# Designing a minibinder for Akkermansia RlpA

The target is the probable endolytic peptidoglycan transglycosylase RlpA from Akkermansia.

Target sequence: MLNVKSVKWFLPVLLLFLMPGCSTTEKCAQKTEPSVQEAEAHVKNAPYRVRGKRYTPMSVADALQYHETGYASWYGGKARRLKTSSGEYINPQRSMTAAHKTLPMPCKVKVTCLETGKSTVVRINNRGPFHSNRLIDLTTAAASRIGLHRRGVSRVRLEVISVGDGPHEVSAR

Starting binder: MSELEKFLKSAKGLSKEDFKKEFIDYFGIDPASESDPETVELIDILFEYNKTKNGKFSKEDLERLKELRKDSVGMILNSFLD

All structures and binding outcomes here are computed predictions, not assay results.

## Variant 1

Problem: Binder Leu68, in helix 4, grazes target Arg51. How does L68F change predicted binding?

Solution: It leaves binding about as is. Phenylalanine also only brushes Arg51, so the larger ring seems to find nothing to fill. The starting binder remains the working design.

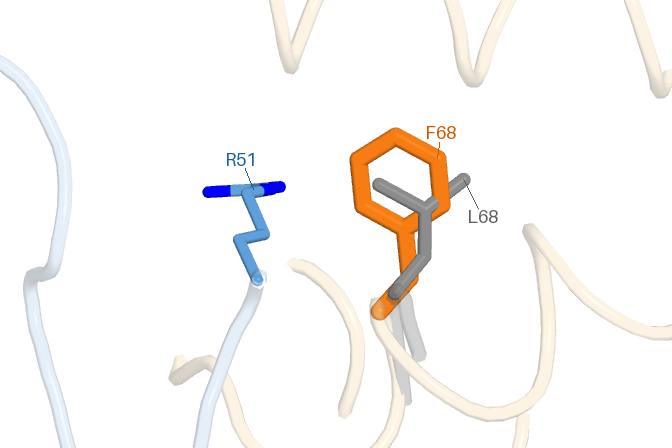
L68F beside target Arg51, with the old side chain gray, the new one orange and target residues blue. These views use one predicted model apiece and draw its polar contacts as dashes; a bond that most other predictions lack is treated as absent in the text.

## Variant 2

Problem: Binder loop residue Asp30 rests against target Ser73 and Trp74 and hydrogen-bonds to the Trp74 backbone. Is the binder improved by D30S?

Solution: It appears so, with a large predicted gain. Serine keeps those contacts, while binder Ile29 and Pro31 now reach target Arg150, though some backbone hydrogen bonds elsewhere disappear. A small, uncharged hydroxyl may let the loop settle more comfortably. This becomes the working design.

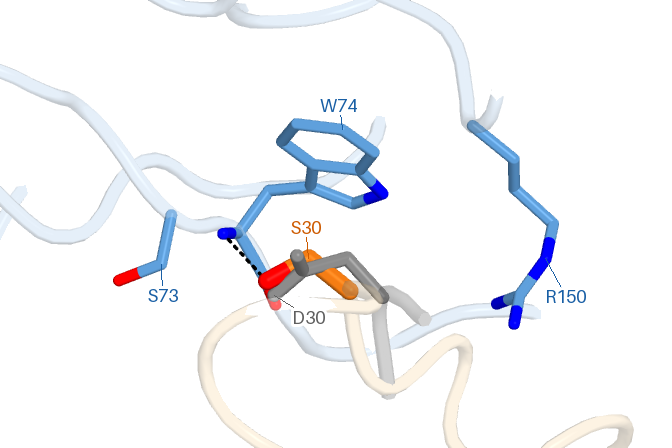
D30S with target Ser73, Trp74 and Arg150.

## Variant 3

Problem: Binder Asp25, in helix 2, forms a salt bridge with target Lys78. What is the binding outcome of D25N?

Solution: No meaningful shift is predicted. Neutral asparagine hardly meets Lys78, suggesting that the bridge contributes little, as is common for charge pairs exposed to water. The working design keeps Asp25.

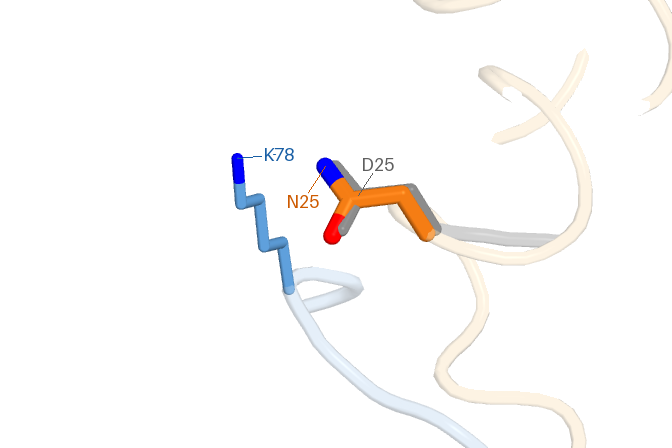
D25N beside target Lys78.

## Variant 4

Problem: Binder Ile24, in helix 2, skims target Arg150, and binder Ile76, in helix 5, leans on target Leu82. How do I24V and I76L change binding?

Solution: They erode predicted binding. Val24 has no lasting target contact, while Leu76 still meets Leu82. These small differences do not explain the decline or show which change causes it. Neither is kept.

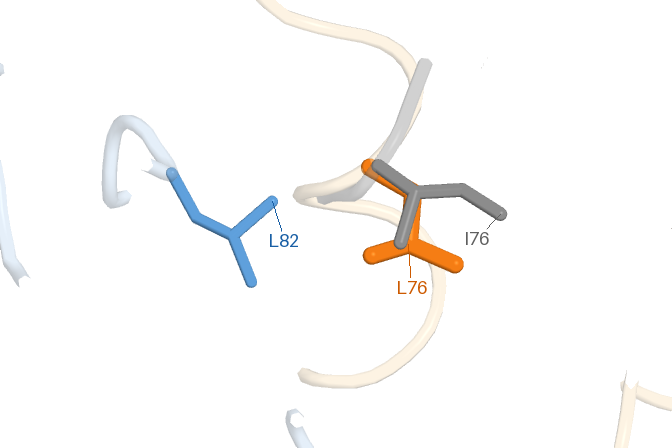
I76L beside target Leu82.

## Variant 5

Problem: Binder Tyr26, in helix 2, lies against target Lys78 and Ala79, and binder Ser30 against target Ser73 and Trp74. Is the binder improved by Y26E and S30I?

Solution: It appears not; predicted binding worsens sharply. The model cannot place the binder reliably, so there are no new contacts to interpret. Losing the aromatic ring, crowding the loop with branched isoleucine, or both could be responsible. The working design stands.

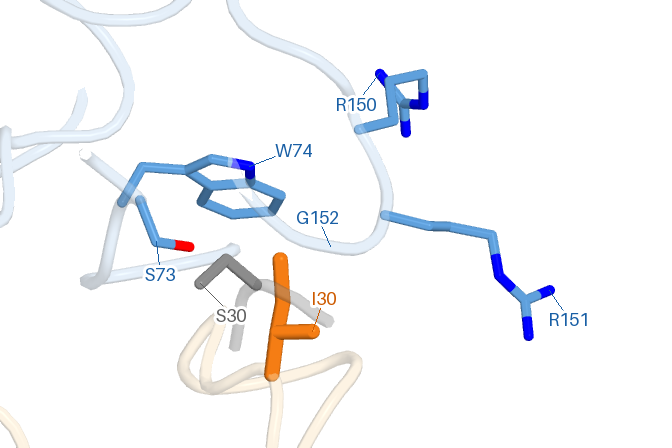
S30I with target Ser73, Trp74, Arg150, Arg151 and Gly152.

## Variant 6

Problem: Binder Glu3, in helix 1, lies along target Ala79 through Leu82 and hydrogen-bonds to the Arg80 backbone. What is the binding outcome of E3S?

Solution: Predicted binding holds about level. Serine touches Ala79 and bonds to the Arg81 backbone instead, so neither length nor negative charge seems essential here. Glu3 stays.

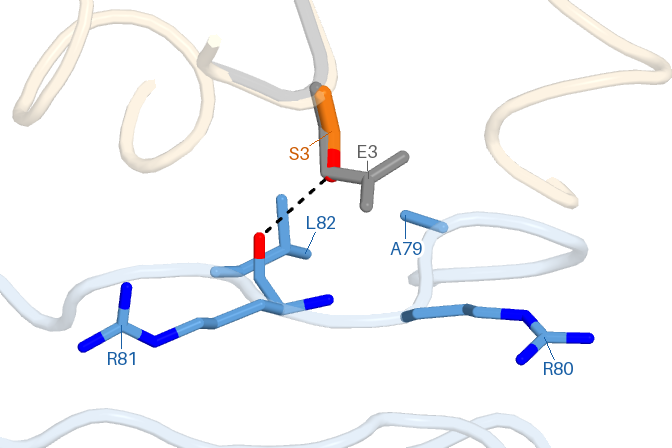
E3S with target Ala79, Arg80, Arg81 and Leu82.

## Variant 7

Problem: Binder Ser30 hydrogen-bonds to target Trp74. Nearby, binder Ala32 touches target Arg134 and bonds to it through its own backbone. How do S30A and A32G change binding?

Solution: They weaken it in the prediction. Ala30 touches Trp74 without hydrogen bonds, Gly32 loses steady contact, and the loop lets go of target Arg150. The missing hydroxyl or glycine's flexibility may loosen the loop. Both changes are dropped.

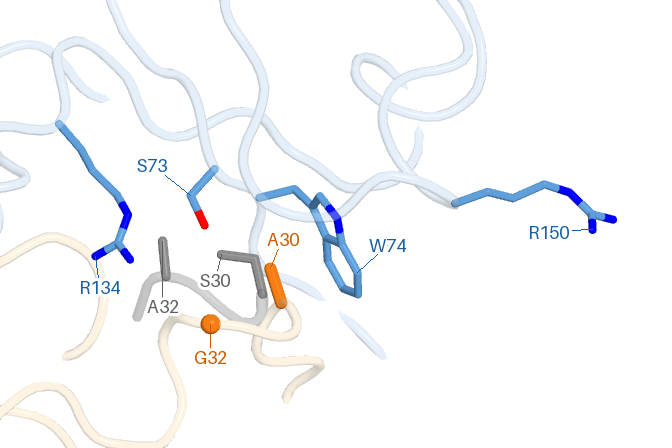
S30A and A32G with target Ser73, Trp74, Arg134 and Arg150.

## Variant 8

Problem: Binder Ala32 rests on target Arg134 and makes a backbone hydrogen bond to it. Is the binder improved by A32P?

Solution: It appears not; modelled binding declines. Proline meets target Val153 instead of Arg134, and binder Ser30 leaves target Ser73. Proline's ring restricts the backbone and probably reshapes the loop unfavorably. The working design keeps Ala32.

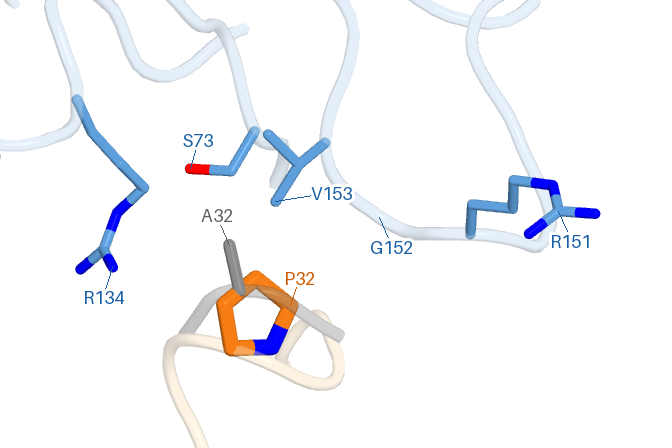
A32P with target Ser73, Arg134, Arg151, Gly152 and Val153.

## Variant 9

Problem: Binder Phe27, in helix 2, touches target Ala79 and makes backbone bonds to Gly76 and Gly77. Binder Pro31 contacts target Trp74 and Arg150. What is the binding outcome of F27Y and P31A?

Solution: A reduction is predicted. Tyr27 keeps the backbone bonds but shifts to target Leu82, and Ala31 moves to target Arg151. A hydroxyl in a nonpolar spot or a less rigid loop could account for the loss. Neither change is adopted.

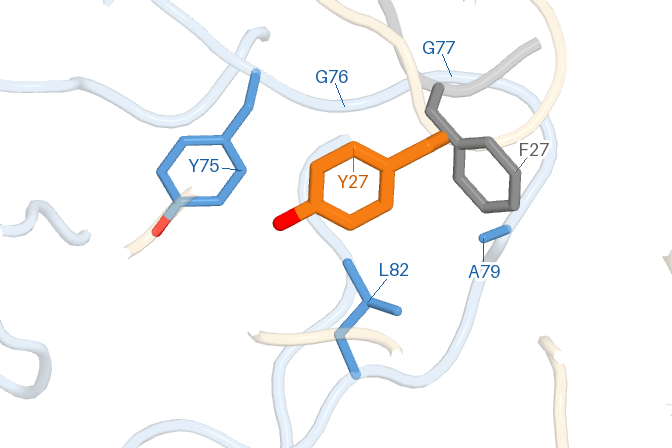
F27Y with target Tyr75, Gly76, Gly77, Ala79 and Leu82.

## Variant 10

Problem: Binder Glu38, in helix 3, forms a salt bridge with target Arg51 and a hydrogen bond with His131. Binder Arg64, in helix 4, has no persistent target contact. How do E38Q and R64K change binding?

Solution: They boost predicted binding. Gln38 rests on His131, and Lys64 stays clear of the target. Binder Glu41 takes over the Arg51 bridge, while binder Ser33 and Asp71 gain hydrogen bonds to target Arg134 and Phe130, though residues 29 to 31 lose some contacts. Neutral glutamine may permit this rearrangement, but neither change is tested alone. Both enter the working design.

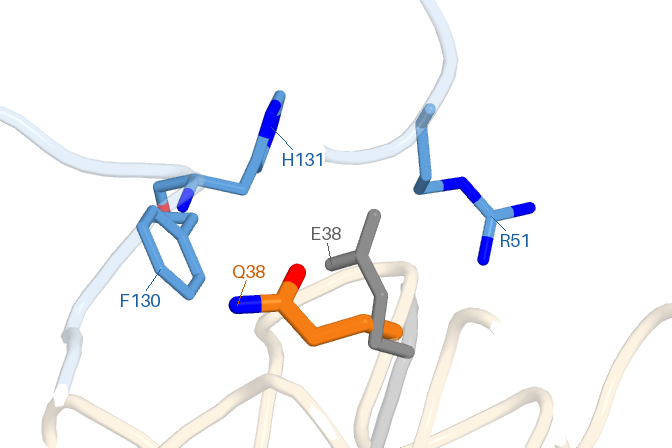
E38Q with target Arg51, Phe130 and His131.

## Variant 11

Problem: Binder Glu3 contacts target Ala79 through Leu82, and binder Asp25 pairs with target Lys78. Is the binder improved by E3K and D25N?

Solution: It appears not; predicted binding falls steeply. The binder shifts position: Lys3 loses steady contact, Asn25 bonds to Lys78 through its backbone, and binder Tyr26 leaves Lys78 and Ala79. D25N alone made little difference earlier, so repulsion between Lys3 and target Arg80 and Arg81 is plausible, as is a cost of removing both acids. The working design is unchanged.

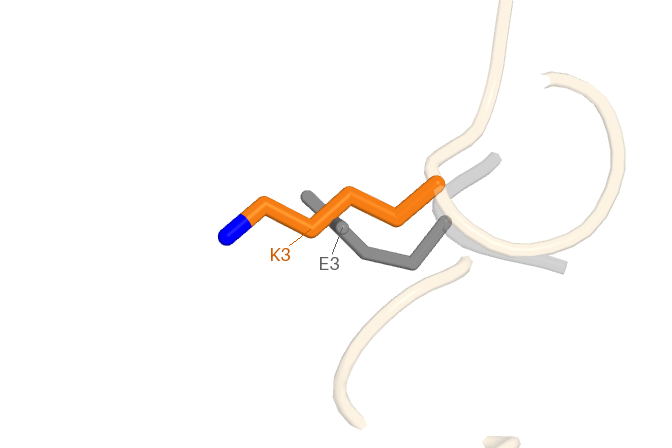
E3K, with the old binder laid onto the new pose and no target residue near enough to draw.

## Variant 12

Problem: Binder Lys70, in helix 4, touches target Val50 and bonds to the Arg49 backbone. Binder Met75, in helix 5, nestles among target Tyr75, Leu82, Lys83, Thr84 and Ile90. What is the binding outcome of K70R and M75K?

Solution: A large reduction is predicted. Arg70 preserves the old contacts, but Lys75 abandons Tyr75, Leu82 and Ile90 for the polar Thr84, Ser85 and Asn126. A charge probably suits this largely hydrophobic pocket poorly, although M75K is not isolated. Both changes are discarded.

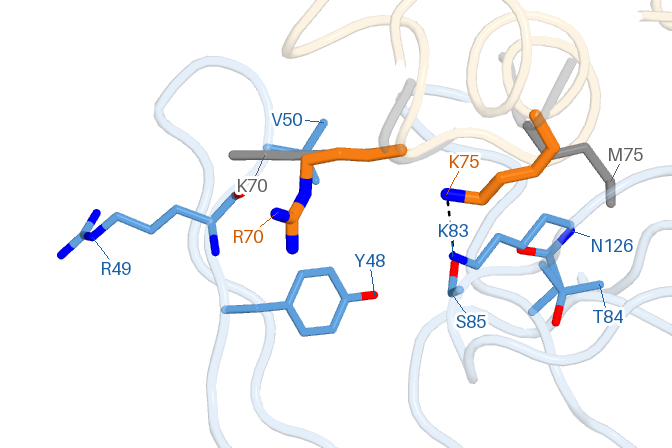
K70R and M75K with target Tyr48, Arg49, Val50, Lys83, Thr84, Ser85 and Asn126.

## Variant 13

Problem: Binder Gln38 touches target His131, and binder loop residue Asp71 lies against target Phe130, bonding to its backbone. How do Q38S and D71W change binding?

Solution: They erode predicted binding severely. Ser38 hydrogen-bonds to His131, and Trp71 spreads over target Val50, Arg51, Phe130 and His131. However, the Phe130 bond disappears, and binder Glu67 stops resting on Arg51. The bulky ring may disturb its neighbors, though Ser38 could also contribute. Neither is kept.

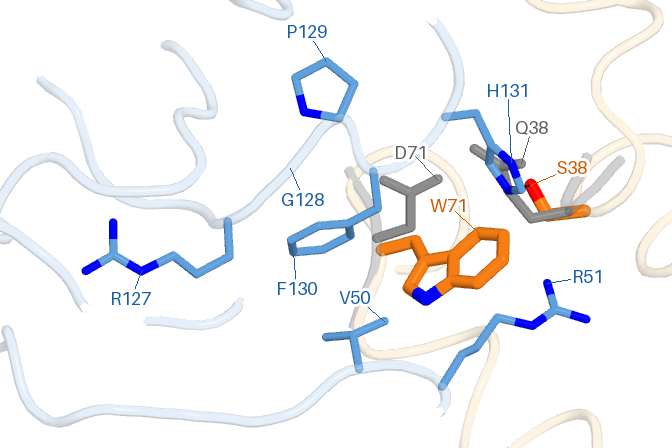
Q38S and D71W with target Val50, Arg51 and Arg127 through His131.

## Variant 14

Problem: Binder loop residue Ile29 brushes target Trp74. Binder Asn78, in helix 5, touches target Lys83 and bonds to its backbone. Is the binder improved by I29Q and N78F?

Solution: It appears not; computed binding is far worse. Gln29 still only grazes Trp74, and Phe78 touches Lys83 without the hydrogen bond. That lost bond may matter, or glutamine may unsettle the loop, where binder Ser30 loses its backbone bond to Trp74. The working design stands.

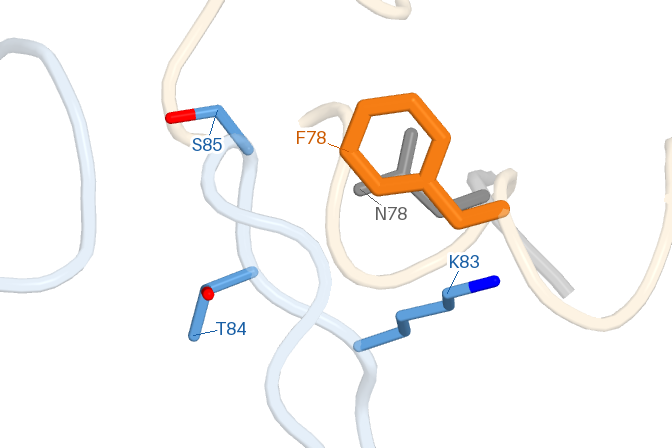
N78F with target Lys83, Thr84 and Ser85.

## Variant 15

Problem: Binder Gln38 sits against target His131. What is the binding outcome of Q38R?

Solution: The model predicts a steep drop. Arginine reaches target Phe130 and bonds to its backbone, but brings a positive charge close to target Arg51. Binder Asp36 also loses its salt bridge with target Arg134. Repulsion likely outweighs the new bond, and Gln38 stays.

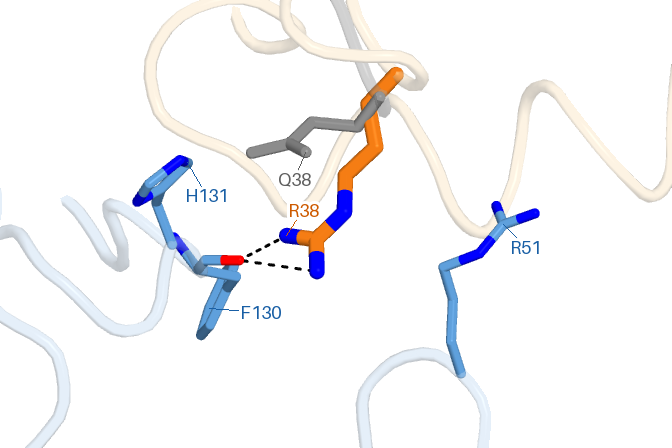
Q38R with target Arg51, Phe130 and His131.

## Variant 16

Problem: Binder Tyr26 covers target Lys78 and Ala79, and binder Met75 occupies the pocket lined by target Tyr75, Leu82 and Ile90. How do Y26Q and M75Q change binding?

Solution: They weaken predicted binding greatly. Gln26 keeps only a backbone bond to Lys78. Gln75 turns toward target Thr84, Ser85 and Asn126, much as lysine did, suggesting that even neutral polarity suits the pocket poorly. Either loss of packing could drive the result. Neither change is carried forward.

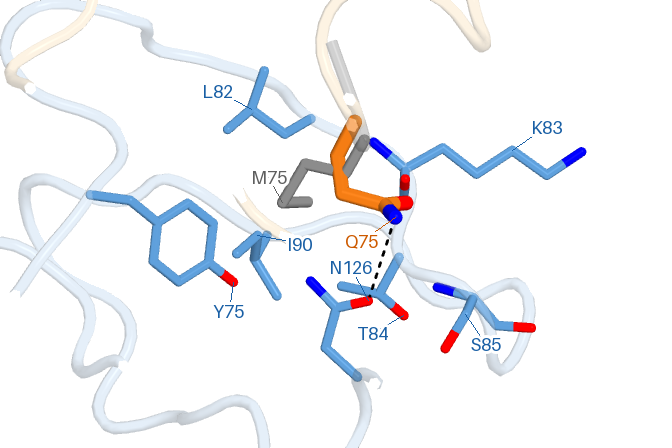
M75Q with target Tyr75, Leu82, Lys83, Thr84, Ser85, Ile90 and Asn126.

## What the target wants

The best design is variant 10, carrying D30S, E38Q and R64K. It has a confidently modelled interface and is predicted to bind far better than the starting binder.

Final binder: MSELEKFLKSAKGLSKEDFKKEFIDYFGISPASESDPQTVELIDILFEYNKTKNGKFSKEDLEKLKELRKDSVGMILNSFLD

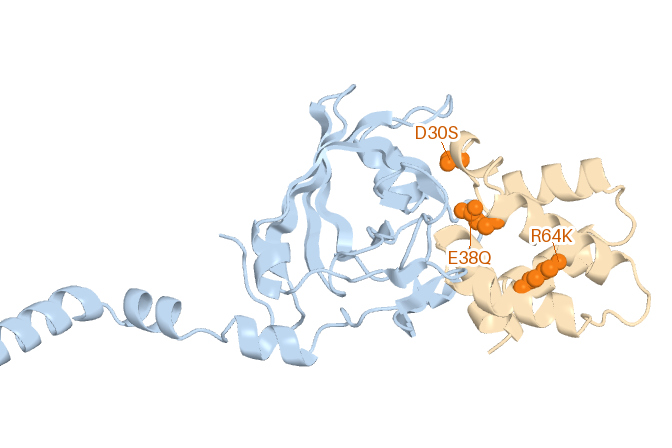
The final complex, with the target pale blue, the binder pale orange and changed side chains as orange spheres.

The predictions favor hydrophobic packing by binder Met75 among target Tyr75, Leu82 and Ile90, and by binder Tyr26 and Phe27 around target Ala79. They favor binder Asn78 and Asp71 as hydrogen-bond partners for the backbones of target Lys83 and Phe130. All of these preferences are inferred from paired changes.

In the binder loop, the clearest preference is for small, neutral Ser30 against target Ser73 and Trp74, with Ala32 rather than proline near target Arg134. Beside target His131, the predictions favor neutral Gln38, with binder Glu41 pairing with target Arg51. Binder positions 3, 25 and 68 tolerate the modest single changes tried.

The predictions argue against positive charge at binder position 38 and probably at 3, both near target arginines. They also suggest avoiding polar replacements for Met75 or Tyr26, and bulky rings where Asp71 and Asn78 bond to the target's backbone.